Mutating a minibinder against a YbhB/YbcL family protein

The target was a YbhB/YbcL family Raf kinase inhibitor-like protein from Rhodospirillales.

Target sequence: MMIVTSSAIKNGYFDDKYGKRGNDTEKKVPLLSFPFEIAEEPEGTVSYAWILEDEDAVPVAGFSWIHWMAANVRKKFIPEDFSRQNKDAIQGENSWGLIGYGGMTPPNTTHRYDLHVYALDTTLELQQGFSIEDLYRAMGEHILDSFTLSGKYTC

Starting binder sequence: DEQEEEDYRAFISKIRKLKMKLVNAEGDEKKKEEILQQAEEEMKEYLKKHPELTRVVENVKNELLSFA

This is the structural model for those sequences.
Amino acid sequence: MMIVTSSAIKNGYFDDKYGKRGNDTEKKVPLLSFPFEIAEEPEGTVSYAWILEDEDAVPVAGFSWIHWMAANVRKKFIPEDFSRQNKDAIQGENSWGLIGYGGMTPPNTTHRYDLHVYALDTTLELQQGFSIEDLYRAMGEHILDSFTLSGKYTC
Amino acid sequence: DEQEEEDYRAFISKIRKLKMKLVNAEGDEKKKEEILQQAEEEMKEYLKKHPELTRVVENVKNELLSFA
Repeated sequence: MMIVTSSAIKNGYFDDKYGKRGNDTEKKVPLLSFPFEIAEEPEGTVSYAWILEDEDAVPVAGFSWIHWMAANVRKKFIPEDFSRQNKDAIQGENSWGLIGYGGMTPPNTTHRYDLHVYALDTTLELQQGFSIEDLYRAMGEHILDSFTLSGKYTC
Repeated sequence: DEQEEEDYRAFISKIRKLKMKLVNAEGDEKKKEEILQQAEEEMKEYLKKHPELTRVVENVKNELLSFA
């Protein structure tokens, strides 16, 4: 069964550098994406996609906050800053309206952030800036396995 | 508390899976209705455990419906 791990998470918390206390921000949006790696993917896996979201935003913002979406990734080792440094991935529009990663910025309390990773039997027909609906629709029947990596970030 | 957080995580995980199914039911209104019925049952069960969290459930429901 597929597993996902990250050196950015220690004792259940993301390193400060990948969120609002990091030094790599633009217009108050943290831009440095965290590294992670995928292992034990099912036979037939062609590509990976993922959604990083904060479902603790519902009580505050009225909806889940989308921090990062990517698709058509063929690597299992995702380096730090992949969002800006990748050459071949297609990335979605996050809830700030930017394409790519926007880091953890909990406004009130410690929030939990979930990276939902999907192993797919195909690449997907998506354009840069795709929506979460576009991703769900494109993945459809192609999902072979999934794993959720979770970490907290303090306010 | 820890139980409240665990209950919320289980609830929202189920709703997220239904959200994906709802998007993939595009053009099948009968299937969408079945999915929304399942979501309603999950919301009712969550509210039985946490009757004070009506606004949270309303926010979750409204977001889910935006995918219908």

All structures and binding outcomes described here were computed, not measured.

The first variant carried Arg16→Leu, in the binder's first helix. Arg16 formed a salt bridge with target Glu55, and both hydrogen-bonded to and packed against target His116. Predicted binding was much weaker, so the starting design remained the parent sequence. Leucine still rested on His116 but could make neither polar contact, and binder Arg9 lost its salt bridge to target Asp56. This site probably needs a long, positively charged side chain.

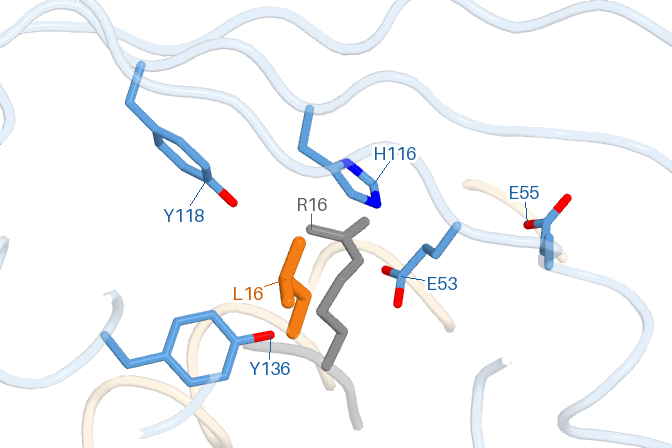
Arg16→Leu near target Glu55 and His116, with the old side chain in gray, the new one in orange and target residues in blue. Throughout, dashed lines are the polar contacts of just the one model drawn; the text counts only contacts that most of the models share.

Next came Asn24→Asp/Phe67→Leu. Asn24, in the first helix, hydrogen-bonded to the backbone of target Tyr136, while Phe67, in the third, lay against target Ile132 and Glu133. The pair was predicted to weaken binding greatly and was dropped. No reliable bound structure emerged, so there were no new contacts to interpret and neither mutation could be singled out.

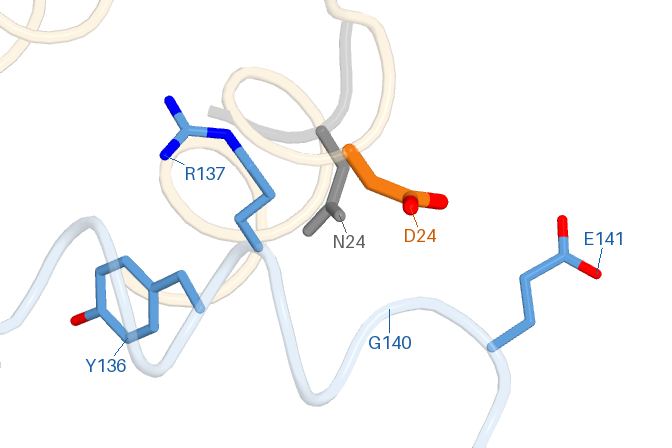
Asn24→Asp beside target Tyr136, Arg137, Gly140 and Glu141.

Glu63→Asp shortened a third-helix side chain that packed against target Phe63 and hydrogen-bonded to the backbone of target Ser64. Predicted binding was essentially unchanged, and the parent sequence was retained. Aspartate only grazed Phe63 and missed the hydrogen bond, suggesting that those contacts were dispensable, at least while the negative charge remained.

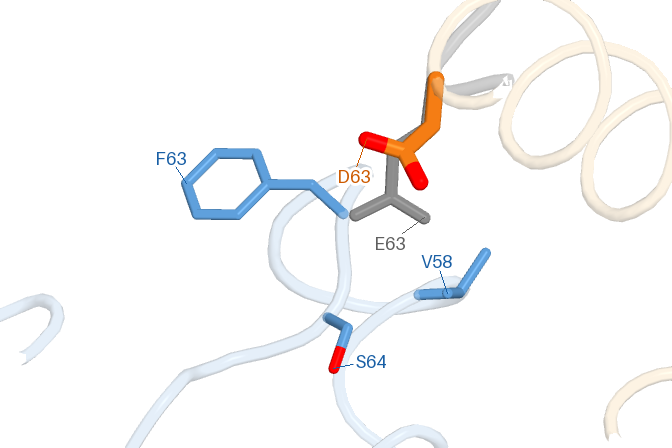
Glu63→Asp with target Val58, Phe63 and Ser64.

Tyr8→Leu replaced a first-helix residue that hydrogen-bonded to the backbone of target Glu55. The modelled interaction stayed about as strong, and the mutation was not adopted. Leucine made no consistent contact with the target, and the third helix lost hydrogen bonds. New salt bridges, from binder Glu5 to target Arg112 and from binder Arg9 to target Asp114, may have compensated.

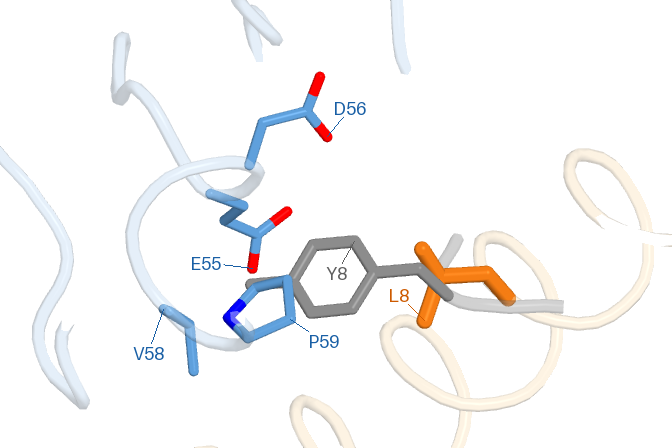
Tyr8→Leu with target Glu55, Asp56, Val58 and Pro59.

Lys19→Glu reversed the charge of a first-helix residue that leaned on target Tyr136. This was predicted to weaken binding sharply, and lysine stayed. Glutamate scarcely reached Tyr136, and binder Arg16 stopped packing on target His116, although it gained a salt bridge to target Glu53. The contacts hardly explained so large an effect, but a target face bearing several acidic residues may favor a positive charge here.

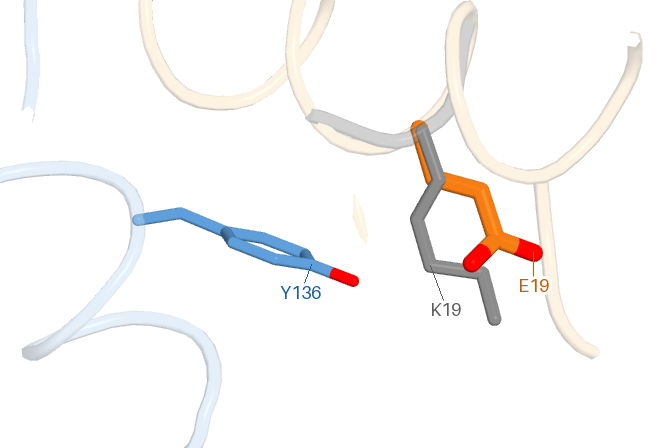
Lys19→Glu next to target Tyr136.

Glu63→Gln/Phe67→Leu altered the third helix, where Glu63 met target Phe63 and Ser64, and Phe67 met target Ile132 and Glu133. The modelled interaction got weaker, and both mutations were discarded. Glutamine kept the packing on Phe63 without the hydrogen bond, and leucine touched Glu133 but not Ile132. The missing charge, the missing ring or both could have been responsible.

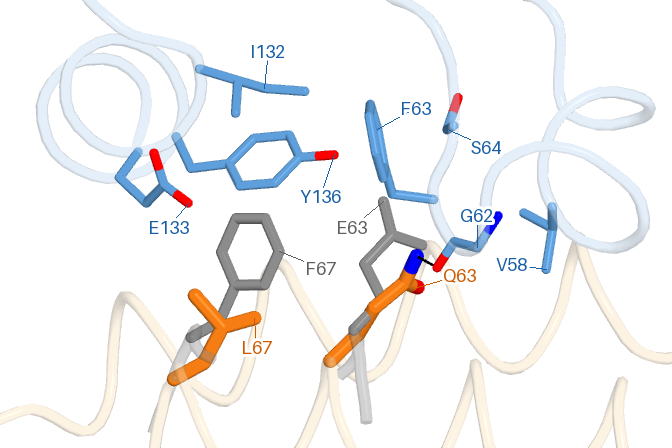
Glu63→Gln/Phe67→Leu with target Phe63, Ser64, Ile132 and Glu133.

Arg16→Phe/Glu26→Lys changed two charged residues. Arg16 engaged target Glu55 and His116, and Glu26, in the loop after the first helix, formed a salt bridge with target Arg137. Predicted binding was far weaker, leaving the parent sequence in place. The variant could not be positioned on the target with confidence. Neither replacement could form the original salt bridge, a plausible cause, though their separate effects were unknown.

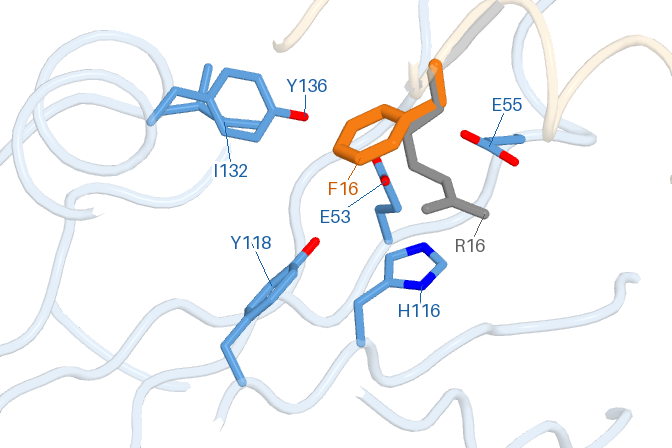
Arg16→Phe, with the variant overlaid on the parent's pose, near target Glu53, Glu55 and His116.

In Glu5→Ser/Glu63→Phe, the first mutation removed a first-helix residue with no consistent target contact, and the second removed the partner of target Phe63 and Ser64. Together they were predicted to weaken binding and were set aside. Ser5 stayed clear of the target, while the new ring spread across target Val58, Gly62, Phe63 and Ser64 without the backbone hydrogen bond. Broader packing apparently did not repay the loss of two acidic groups, either of which might have mattered.

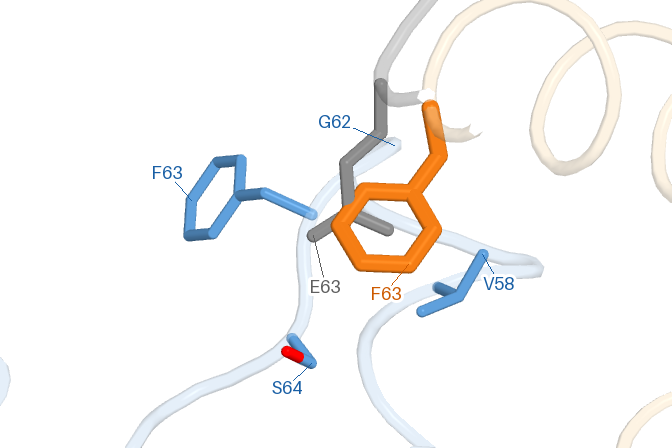
Glu63→Phe with target Val58, Gly62, Phe63 and Ser64.

Asn24→Asp was then tried alone, again replacing the amide that bonded to the backbone of target Tyr136. Predicted binding was weaker, though less so than when it was paired with Phe67→Leu, and asparagine stayed. Aspartate only brushed target Tyr136, Arg137 and Gly140. An amide can donate a hydrogen bond to a backbone carbonyl and a carboxylate cannot, which likely accounted for the loss.

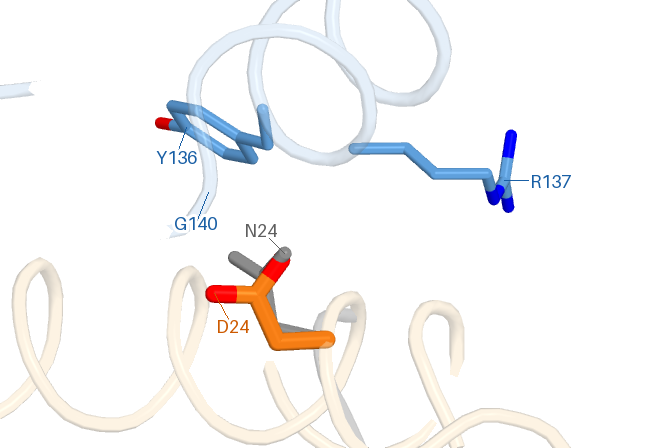
Asn24→Asp with target Tyr136, Arg137 and Gly140.

Met20→Phe/Asn24→Gln changed positions one turn apart on the first helix. Met20 packed against target Tyr118 and Tyr136, and Asn24 bonded to the Tyr136 backbone. The modelled interaction got stronger, and this variant became the parent sequence. Phe20 gave up Tyr118 but covered target Tyr136, Met139, Gly140 and Ile143, while Gln24 preserved the hydrogen bond. Binder Phe67 also reached Tyr136 as binder Lys19 drew away. A large ring plausibly suited this mostly nonpolar patch, but neither mutation was tested alone, so the credit belonged to the pair.

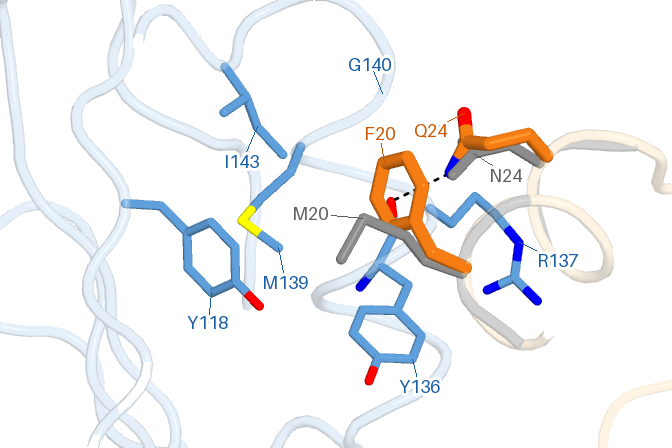
Met20→Phe/Asn24→Gln with target Tyr118, Tyr136, Met139, Gly140 and Ile143.

Val60→Ala/Phe67→Met returned to the third helix. Val60 made only marginal contact with target Val58, whereas Phe67 now packed against target Ile132, Glu133 and Tyr136. The combination was predicted to weaken binding severely and was not kept. Ala60 was equally marginal, Met67 retained only Glu133, and binder Phe20 lost target Gly140. As with leucine, replacing the ring cost the Ile132 contact, although trimming Val60 might also have loosened the binder's own packing.

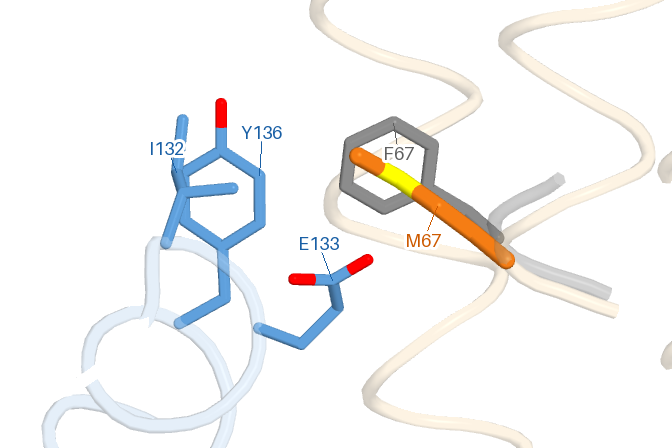
Phe67→Met with target Ile132, Glu133 and Tyr136.

The next variant was Tyr8→His/Glu26→Lys. In the parent sequence, Tyr8 bonded to the backbone of target Glu55 and rested on target Pro59, while Glu26 paired with target Arg137. Predicted binding became much weaker, and neither mutation was carried forward. His8 hydrogen-bonded to target Asp56 but left Pro59, and Lys26 put a positive charge beside Arg137. Since position 8 had tolerated leucine, turning a salt bridge into a repulsion was the likelier cause, though it was not isolated.

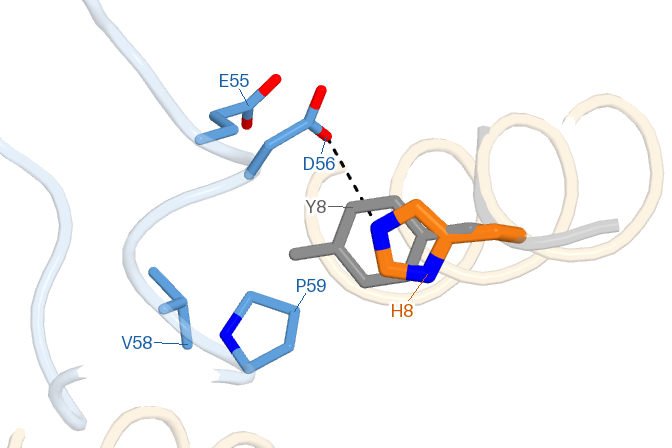
Tyr8→His with target Glu55, Asp56, Val58 and Pro59.

Glu63→Leu placed a nonpolar side chain where glutamate contacted target Phe63 and the backbone of target Ser64. The modelled interaction got far weaker, so glutamate stayed. Leucine still packed on Phe63 but made no hydrogen bond. That bond alone was an unlikely explanation, because aspartate had also lacked it without penalty. Every variant with a neutral residue here had weaker predicted binding, pointing to the negative charge, although no salt bridge was seen to explain the preference.

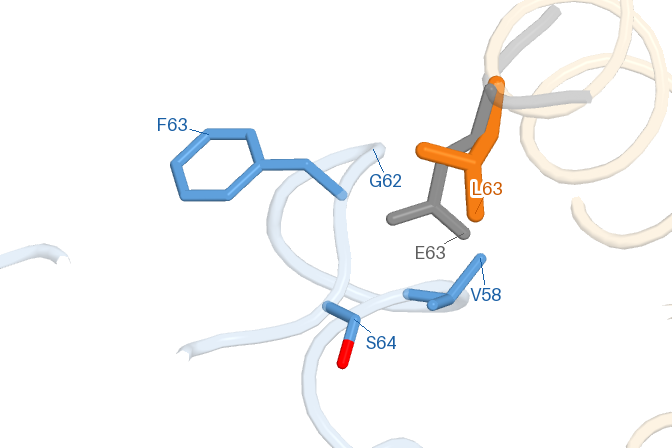
Glu63→Leu with target Val58, Gly62, Phe63 and Ser64.

Lys19→Trp introduced a bulky ring where lysine, in this parent sequence, only skimmed target Tyr136. It was predicted to weaken binding greatly and was discarded. With no trustworthy model of the complex, the reason remained uncertain. Tryptophan may have crowded the site, but what it shared with the earlier glutamate was the removal of a positive charge.

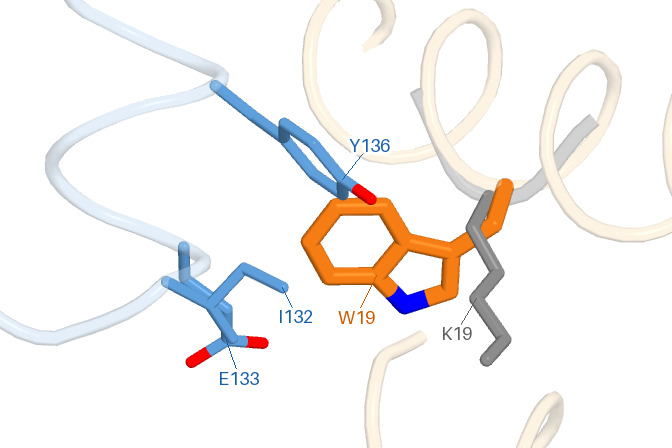
Lys19→Trp, with the variant overlaid on the parent's pose, near target Ile132, Glu133 and Tyr136.

Tyr8→Trp enlarged the aromatic residue that touched target Pro59 and the backbone of target Glu55. The mutation was predicted to strengthen binding, and it joined Phe20 and Gln24 in the parent sequence. Trp8 hydrogen-bonded to target Asp56 and packed against both Val58 and Pro59 of the target. Histidine had also bonded to Asp56 but lacked this packing, and leucine had offered neither. The indole probably helped by combining a hydrogen-bond donor with a broad nonpolar face.

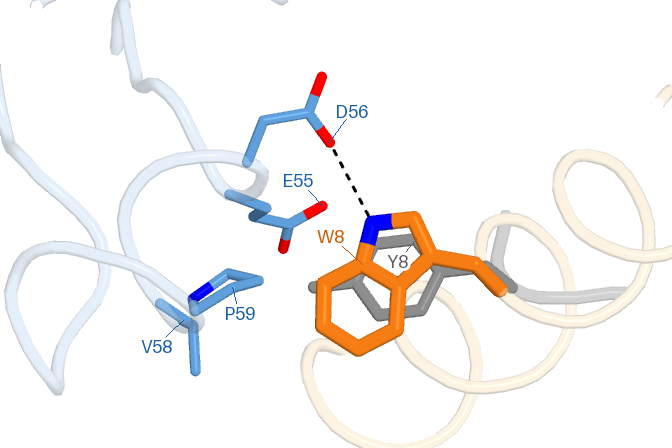
Tyr8→Trp with target Glu55, Asp56, Val58 and Pro59.

Val56→Ser changed a third-helix residue that packed against target Pro59. Predicted binding was much weaker, and valine stayed. Serine made only glancing contact with target Val58 and Pro59. Binder Trp8 also lost Val58, and binder Arg16 lost its salt bridge to target Glu55. The valine may therefore have supported a nonpolar cluster that held the first helix in position.

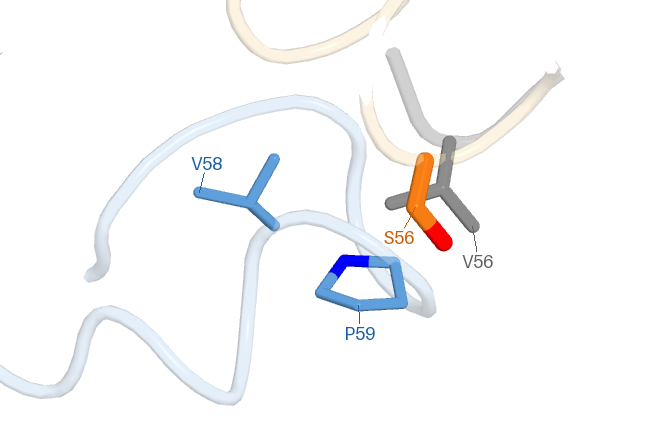
Val56→Ser with target Val58 and Pro59.

The best design overall carried Tyr8→Trp/Met20→Phe/Asn24→Gln. Its predicted binding was much stronger than that of the starting design, and its interface was modelled with confidence.

Final binder sequence: DEQEEEDWRAFISKIRKLKFKLVQAEGDEKKKEEILQQAEEEMKEYLKKHPELTRVVENVKNELLSFA

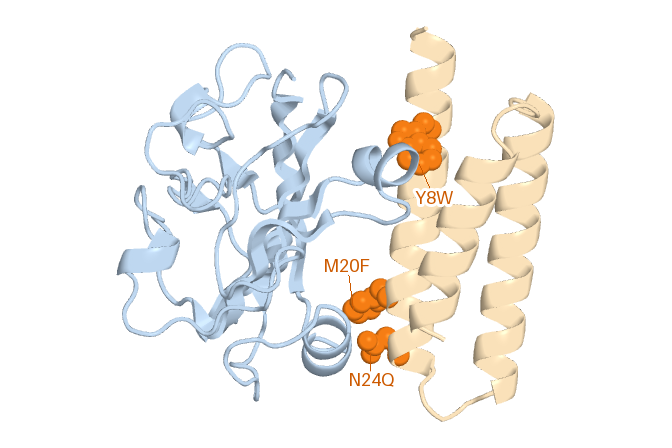
The final complex, with the target in pale blue, the binder in pale orange and side chains that differ from the start as orange spheres.

The predictions favored a binder that covered two largely nonpolar patches on this target. At target Val58 and Pro59, they favored tryptophan at binder position 8, which also bonded to target Asp56, and valine at position 56. Around target Ile132, Tyr136 and Ile143, they favored phenylalanines at binder positions 20 and 67, with an amide at 24 to bond to the Tyr136 backbone. The evidence for both phenylalanines came only from paired mutations.

They also favored retaining specific charges: binder Arg16 opposite target Glu55, binder Glu26 opposite target Arg137, lysine at position 19 and an acidic residue at 63, although contacts did not explain the last two. Binder Arg9 paired with target Asp56 but was never varied. The changes to avoid, by these predictions, were nonpolar replacements at 16, 19 or 63, an acid at 19 or 24, serine at 56 and, less certainly, lysine at 26 or loss of the ring at 67.